Substitutions in a nanobody designed against a Neisseria elongata periplasmic protein

The starting design is a 112-residue nanobody modelled against a largely helical site on a periplasmic protein from Neisseria elongata. All structures and outcomes here are computed, and none has been confirmed experimentally.

Target sequence: MSVGCLLPHAAYATPLQDDLIAIRTAMQAELASDRDYGEMNRQAKTFEERLAILCLQQAEAESIVRHLRQIKMHSKEGRTIRDKMAGSFEKISNIMTVGITVKPEDIPAFSTMAENMKTASRETLAVMREYAELAEKHGVANNK

Starting design: EVQLVESGGGLVQAGGSLRLSCVASGIRISRFSMAWYRQPPGNERDWVATIDIEGTEYADSVKGRFTVSRDNAKNTLYLQMNSLEPEDTATYYCWDYFLAIWGQGTLVTVSS

The predicted pose of the binder on its target:
Amino acid sequence: MSVGCLLPHAAYATPLQDDLIAIRTAMQAELASDRDYGEMNRQAKTFEERLAILCLQQAEAESIVRHLRQIKMHSKEGRTIRDKMAGSFEKISNIMTVGITVKPEDIPAFSTMAENMKTASRETLAVMREYAELAEKHGVANNK
Amino acid sequence: EVQLVESGGGLVQAGGSLRLSCVASGIRISRFSMAWYRQPPGNERDWVATIDIEGTEYADSVKGRFTVSRDNAKNTLYLQMNSLEPEDTATYYCWDYFLAIWGQGTLVTVSS
């Protein structure tokens, strides 16, 4: 083996490319679960079952936030998009944390939670589209 | 590992119909914004349609002829293509905005 670990042809990733790949790797790891929360909620028959599902969703969002924030960033653009993504999932986690405490009869509180979740979900979709566009622009969006 | 696998492409006469499928594994597509793109021979990829929790959106060139949908139970994204024209000839790709991942593509050839 030559200095072969150090003689890459045009295989060098830029600091931003490294950051975008690290973000995708983290997201793939966090979202590897085969869980379908919509289907789980449709199958749930009790408030306790729905609460358990909400707890799982909150734990997932919190894990995503921690994982993203642990990535060492090597570029300003990578740090910016990572922080936007982590912030969007943090808002979702915070809404779910509040929702876990809502009493089953408090219809207005559930309605407020649902509206807040809709807004936060739109924000997350927008940030993820921003990530995807950045990844495509910089050649890290591929099927490998 | 997350994968997107397209199928359903083939040769079809102008005016005909095809339905493309994109089967996802490793993620649940119900949670994401997904799209169809196409790459005509010798050209760049063009956006075709997007689906997310708020609805669908289409490129002007395919409005009224193509319909994107998904079946969450099968974890599958669909593109129904009607009134096909030779200009629709392309390799069609599904795209996941969450992870910035393309499928492998499926070729659609529309003969005149």
């Amino acid at each position: 083996m030559s200095v072969g670990c150090l003689l890459p042809h045009a295989a060098y990733a830029t600091p931003l490319q490294d950051d975008l790949i690290a973000i995708r790797t983290a997201m793939q790891a966090e979202l590897a679960s085969d869980r379908d929360y919509g289907e789980m909620n449709r199958q749930a028959k009790t408030f306790e079952e729905r609460l358990a599902i909400l707890c799982l969703q909150q734990a997932e969002a919190e894990s995503i936030v921690r994982h993203l924030r642990q990535i060492k960033m090597h570029s300003k653009e990578g740090r910016t998009i990572r922080d936007k993504m982590a912030g969007s999932f943090e808002k979702i986690s915070n809404i779910m944390t509040v929702g876990i405490t809502v009493k089953p009869e408090d219809i207005p509180a559930f309605s407020t939670m649902a509206e807040n979740m809709k807004t936060a979900s739109r924000e997350t979709l927008a940030v993820m589209r921003e990530y995807a566009e950045l990844a495509e622009k910089h050649g890290v969006a591929n099927n490998k | 590992e997350v994968q997107l696998v397209e199928s359903g492409g083939g040769l079809v006469q102008a005016g005909g119909s095809l339905r493309l499928s994109c089967v996802a594994s490793g993620i649940r597509i119900s949670r994401f914004s997904m799209a169809w793109y196409r790459q005509p021979p010798g050209n760049e990829r063009d956006w075709v349609a997007t689906i997310d929790i708020e609805g669908t959106e289409y490129a002007d060139s395919v409005k009224g002829r193509f319909t994107v949908s998904r079946d969450n139970a099968k974890n599958t994204l669909y593109l129904q293509m009607n009134s096909l024209e030779p200009e629709d000839t392309a390799t069609y790709y599904c795209w996941d905005y969450f992870l910035a991942i393309w499928g492998q593509g499926t070729l659609v050839t529309v003969s005149s």

Numbering runs sequentially along each chain rather than by an antibody scheme. The binder's CDR3 lies across the target helices, with F98 against target M27, L31, F89 and M128, and W95 and A100 against target A132 and A141. Binder R31, D52 and E54 form salt bridges with target E60, R129 and R122, respectively. Each variant is compared with the baseline, the best design up to that point.

1. The variant with S to D at position 30 is predicted to bind about as tightly as the baseline. The CDR1 serine only grazes target D36, and aspartate puts a like charge beside it. Binder F32 gains packing on target F89, T124 and L125, with no net benefit. The baseline stands.

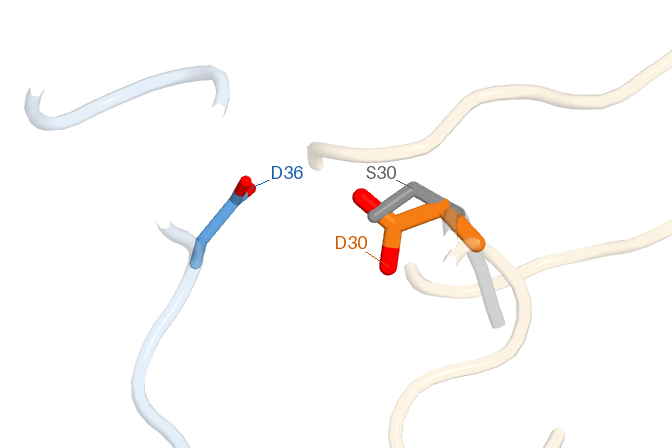
S to D at position 30 beside target D36, with the old side chain gray, the new one orange and target residues blue. Throughout, dashed lines are the polar contacts of just the one model drawn; only those that persist from model to model count as bonds in the text.

2. With Y to P at position 97, the binder is expected to bind more loosely. The tyrosine rests on target R129, whereas the proline variant cannot be placed reliably. Proline restricts the backbone and lacks an amide hydrogen, which may disturb CDR3. It is discarded.

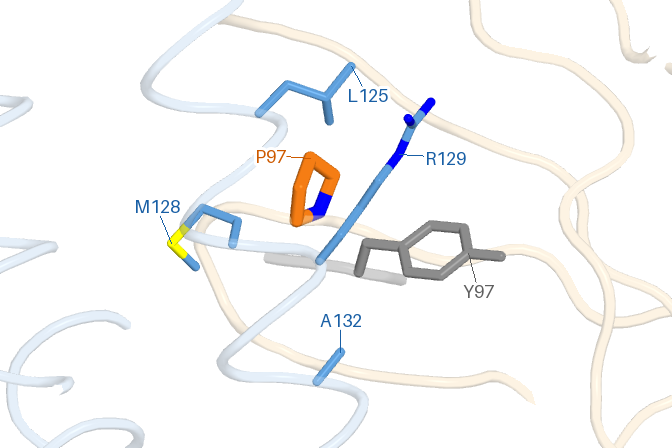
Y to P at position 97, with target L125, M128, R129 and A132.

3. Versus the baseline, I to M at position 27 with F to S at position 98 is predicted to bind better. Either residue at position 27 makes only marginal contact. Serine gives up the phenylalanine's hydrophobic packing and just brushes target M128 and Y131, while binder F32 gains target F89. This variant cannot separate the two effects, and both substitutions enter the baseline.

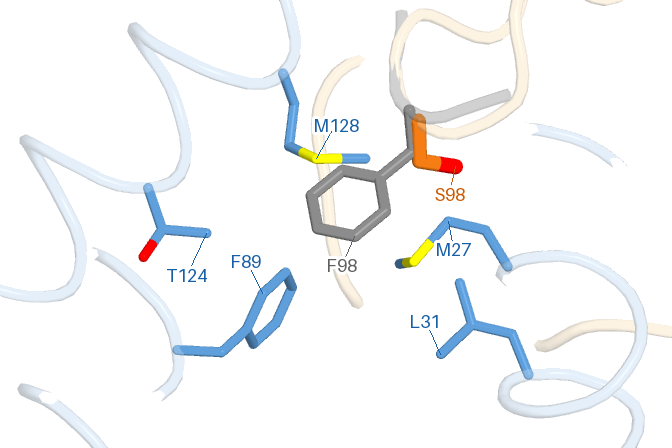
F to S at position 98, with target M27, L31, F89, T124 and M128.

4. Combining M to I at position 27, T to I at position 56 and A to G at position 100 gives a far worse predicted interface. Neither isoleucine contacts the target consistently. Alanine packs on target A132 and A141 and shares a backbone hydrogen bond with target N142, all of which glycine only skims. Binder R28 and D52 also lose salt bridges. The missing methyl group and added flexibility may contribute. None is kept.

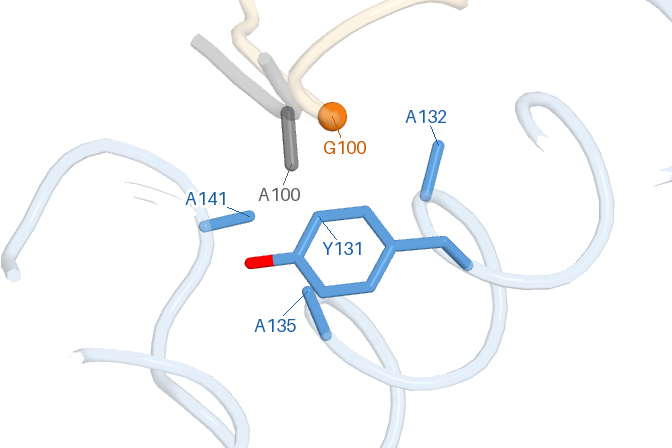
A to G at position 100, with target Y131, A132, A135 and A141.

5. The variant with Y to R at position 97 and S to F at position 98 performs worse than the baseline in the model. Arginine trades packing on target R129 for a salt bridge with target E136, and phenylalanine reaches target M27, M85, M128 and Y131. These gains come as binder F32 leaves target F89 and binder W95 leaves target A132 and A141. The baseline is retained.

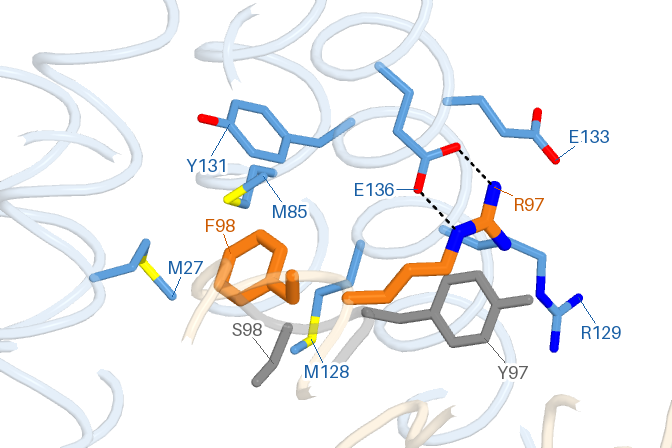
Y to R at position 97 and S to F at position 98, with target M27, M128, R129, Y131 and E136.

6. The variant with only S to F at position 98 is predicted to bind less tightly than the baseline. The ring packs on target T124, L125 and M128, but binder F32 again loses target F89, and binder R28 loses target R35 and D36. This isolates a preference for serine, possibly because a bulky group here interferes with the seating of CDR1. Serine stays.

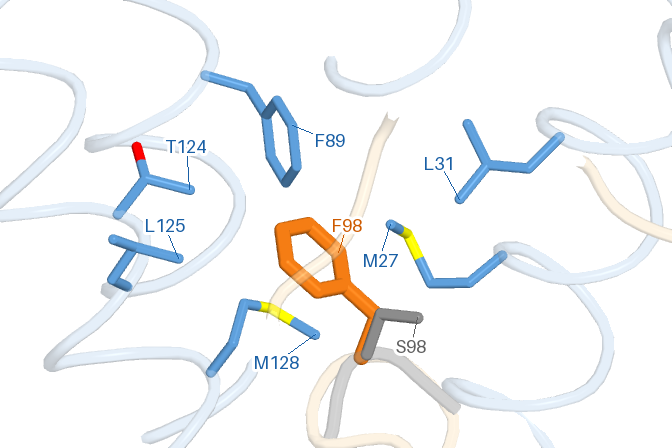
S to F at position 98, with target M27, L31, F89, T124, L125 and M128.

7. With L to F at position 99 and A to G at position 100, the binder is expected to bind far more loosely. Phenylalanine adds target R24 and L31 to the leucine's contacts with target M27 and Q28. Glycine again forfeits the alanine's packing and backbone hydrogen bond, and binder F32 loses target F89. Both are dropped.

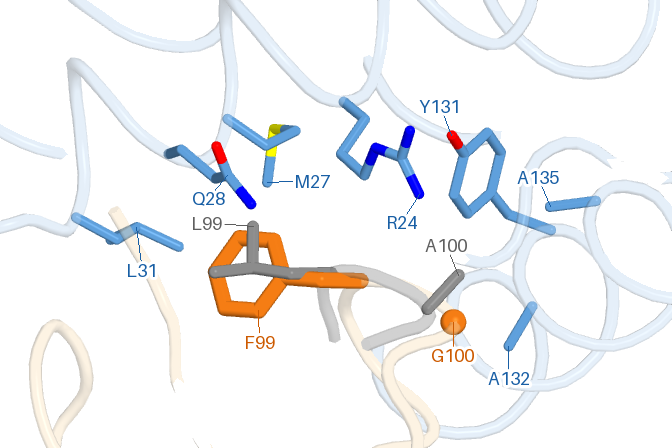
L to F at position 99 and A to G at position 100, with target R24, M27, Q28, L31 and A132.

8. Versus the baseline, S to L at position 33 with L to F at position 99 is predicted to bind worse. Leucine packs on target R129, which serine only approaches, and phenylalanine again spreads onto target R24 and L31. The salt bridge from binder D52 to target R129 disappears, as does the hydrogen bond from binder A100 to target N142. Added bulk may be displacing polar contacts, and neither substitution is kept.

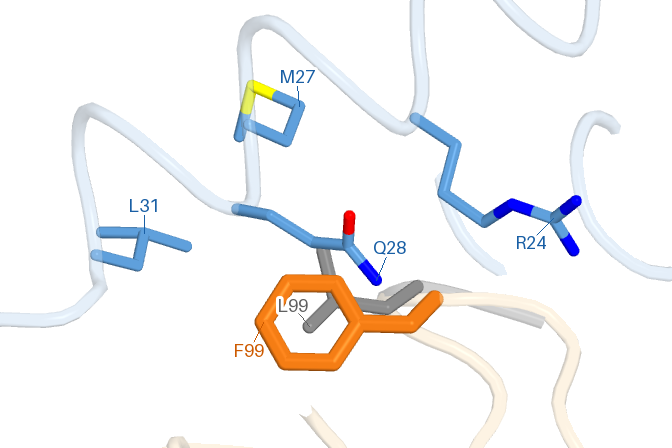
L to F at position 99, with target R24, M27, Q28 and L31.

9. Combining S to D at position 30, I to F at position 53 and W to Y at position 95 gives a far better predicted interface. In CDR2, isoleucine packs only on target L125, while phenylalanine also covers target S121 and R122, a helical surface that plausibly suits a flat ring. Tyrosine keeps target A132 but releases A141. Aspartate again sits near target D36, and binder R31 gains contacts with target R35 and Y37. The credit cannot be divided, and all three join the baseline.

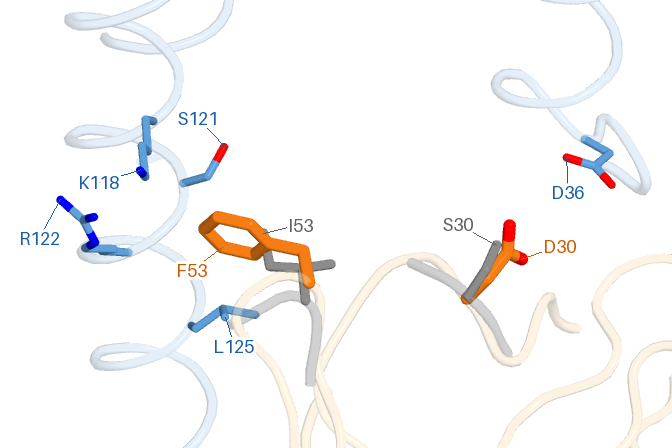
I to F at position 53 and S to D at position 30, with target D36, S121, R122 and L125.

10. The variant with G to Y at position 26, F to Y at position 53 and A to I at position 100 performs far worse than the baseline in the model. The pose shifts, and neither tyrosine holds a stable contact. Isoleucine leaves target A132 and N142 for target R24, M27, Q28 and Y131, while binder F32 loses target L31 and F89. With the binder displaced, no single cause can be assigned. The baseline is unchanged.

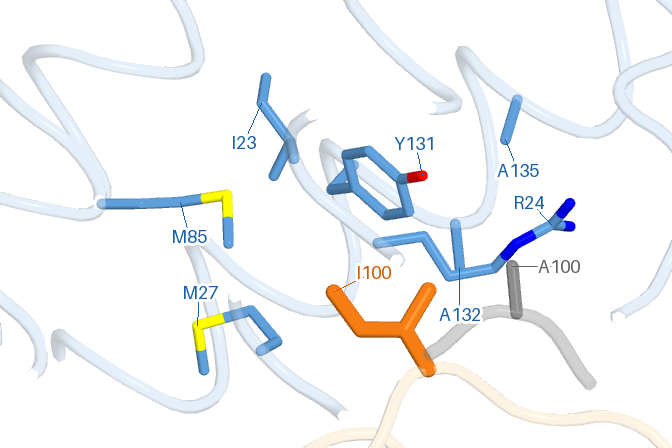
A to I at position 100, with target R24, M27, Y131, A132 and A135.

11. The variant with D to G at position 30 is predicted to bind less tightly than the baseline. Glycine removes the like charge near target D36 and makes no lasting contact. Binder R31 loses target Y37, and binder I101 loses target R24. Direct contacts do not explain the outcome, though extra CDR1 flexibility might. Aspartate remains.

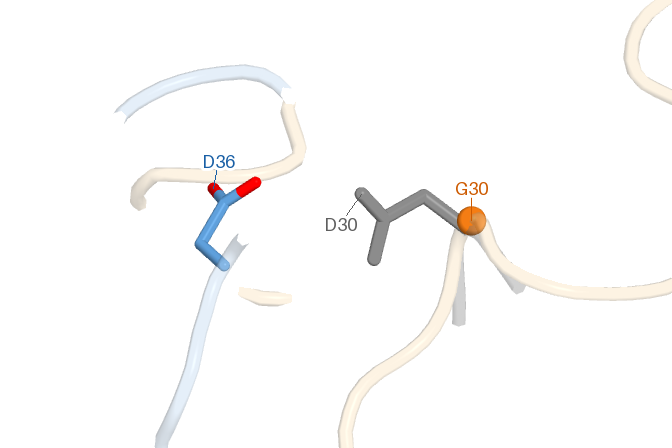
D to G at position 30, with target D36.

12. With T to R at position 50, the binder is expected to bind about as before. Threonine lies at the margin of target R129, and arginine brings a like charge close to it. Binder A100 gains packing on target Y131. The position seems tolerant, but the substitution is not adopted.

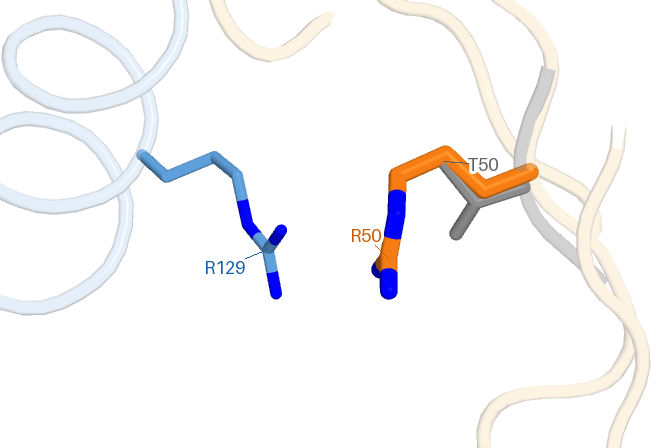
T to R at position 50, with target R129.

13. Versus the baseline, R to S at position 28, R to L at position 31 and Y to F at position 95 together are predicted to bind far worse. Binder R28 forms salt bridges with target D34 and D36, and binder R31 with target E60, and neither neutral replacement can do so. Phenylalanine packs on target A132 as tyrosine does. Lost charge pairing is the likeliest cause, although it is not isolated. All three are discarded.

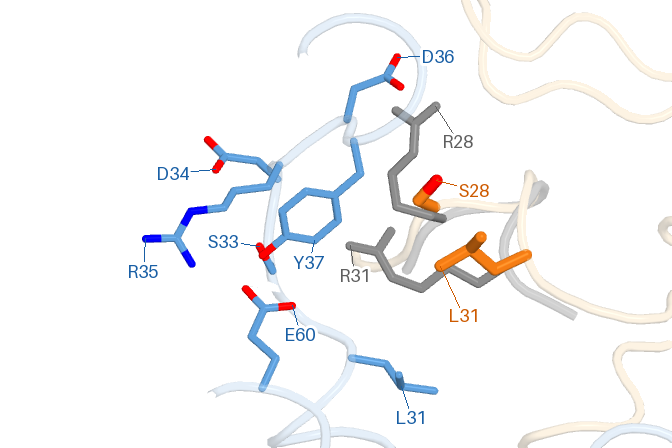
R to S at position 28 and R to L at position 31, with target D34, R35, D36, Y37 and E60.

14. Combining F to I at position 53 with E to A at position 57 gives a worse predicted interface. Isoleucine gives up target S121 and R122 and scarcely reaches L125, although binder S33 gains a hydrogen bond to target R129. Position 57 has no persistent contact either way, which points to the lost ring without proving it responsible. The baseline holds.

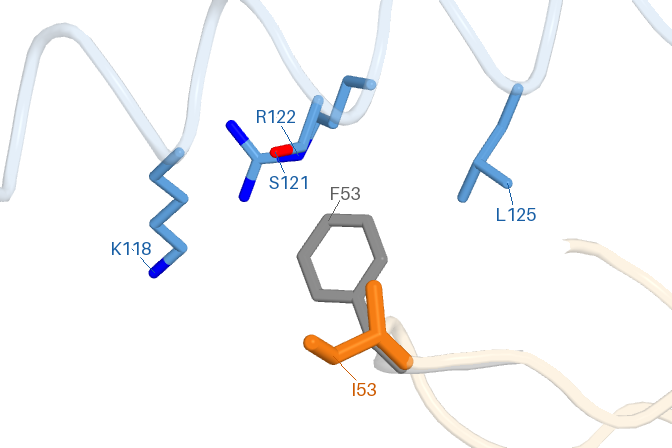
F to I at position 53, with target K118, S121, R122 and L125.

15. The variant with Y to N at position 97 performs better than the baseline in the model. Tyrosine packs on target R129 and A132, whereas asparagine touches them and target M128 only lightly. Binder M27 and R31 settle onto target L31 and binder V2 gains a backbone hydrogen bond to target Q28, though R31 releases target R35 and Y37. A compact residue with an ordinary backbone may let the binder seat better. Asparagine enters the baseline.

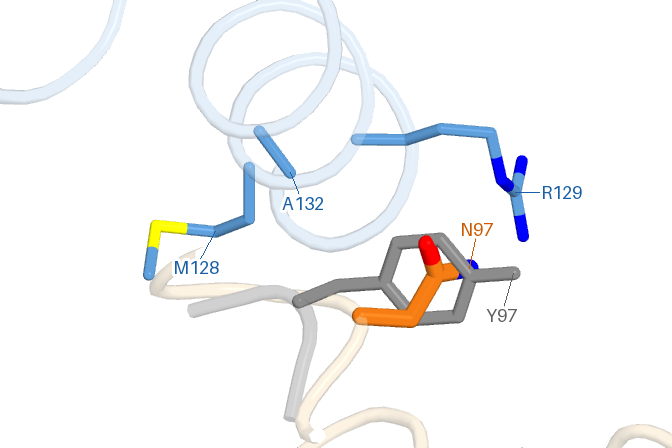
Y to N at position 97, with target M128, R129 and A132.

16. The variant with D to R at position 30 is predicted to bind less tightly than the baseline. Arginine turns the like-charge pair with target D36 into a salt bridge, but also approaches the positive target R42. Binder M27 and R31 lose target L31, and binder F32 loses target F89. Pairing with the nearest charge appears insufficient here, and aspartate is retained.

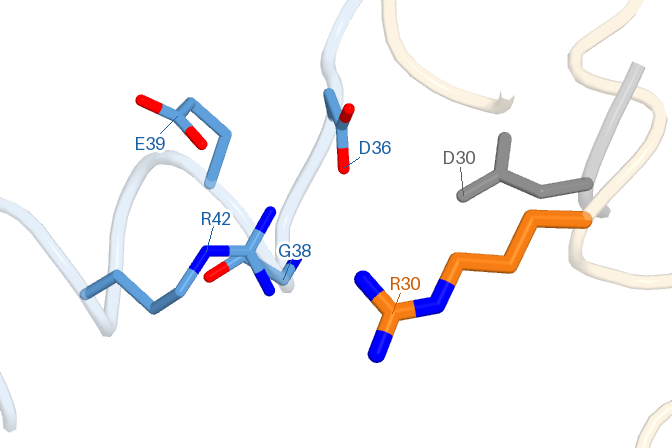
D to R at position 30, with target D36, G38, E39 and R42.

17. With T to I at position 56, Y to W at position 95 and S to F at position 98, the binder is expected to bind far more loosely. Position 56 stays clear of the target. Tryptophan packs on target A132 but lacks the hydrogen bond that tyrosine now makes with target E136. Phenylalanine extends from target M128 to M27, L31 and F89, while binder V2, R31 and F32 lose contacts, consistent with its earlier cost. None is carried forward.

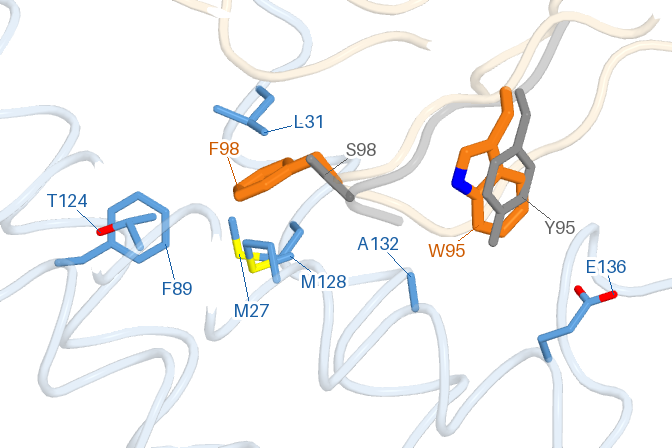
S to F at position 98 and Y to W at position 95, with target M27, L31, F89, M128, A132 and E136.

The best design is variant 15, which has a confidently modelled interface and is predicted to bind far better than the start. It carries I to M at position 27, S to D at 30, I to F at 53, W to Y at 95, Y to N at 97 and F to S at 98.

Final design: EVQLVESGGGLVQAGGSLRLSCVASGMRIDRFSMAWYRQPPGNERDWVATIDFEGTEYADSVKGRFTVSRDNAKNTLYLQMNSLEPEDTATYYCYDNSLAIWGQGTLVTVSS

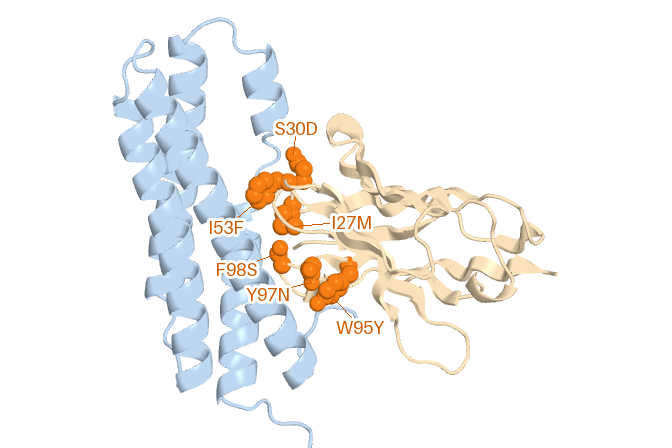
The final complex, with the target pale blue, the binder pale orange and side chains that differ from the start as orange spheres.

The predictions favor aromatic packing from CDR1 and CDR2, with binder F32 on target L31, F89, L125 and M128, and binder F53 on target S121, R122 and L125. Around these, binder R28 and R31 pair with target D36 and E60, and binder E54 with target R122. Aspartate at binder position 30 fares better than glycine or arginine, for reasons the contacts leave unclear.

In CDR3, the predictions favor small polar residues, asparagine at 97 and serine at 98, beside L99 on target R24, M27 and M128. Binder A100 packs on target A132 and A141 and hydrogen-bonds to the N142 backbone, while binder Y95 and W102 hydrogen-bond to target E136. Proline at binder position 97 and phenylalanine at 98 are each disfavored on their own. Replacing binder A100, enlarging L99 or removing the CDR1 arginines also looks best avoided, although these appear only alongside other substitutions. Extra contact at one position repeatedly accompanies a worse prediction when contacts elsewhere are lost.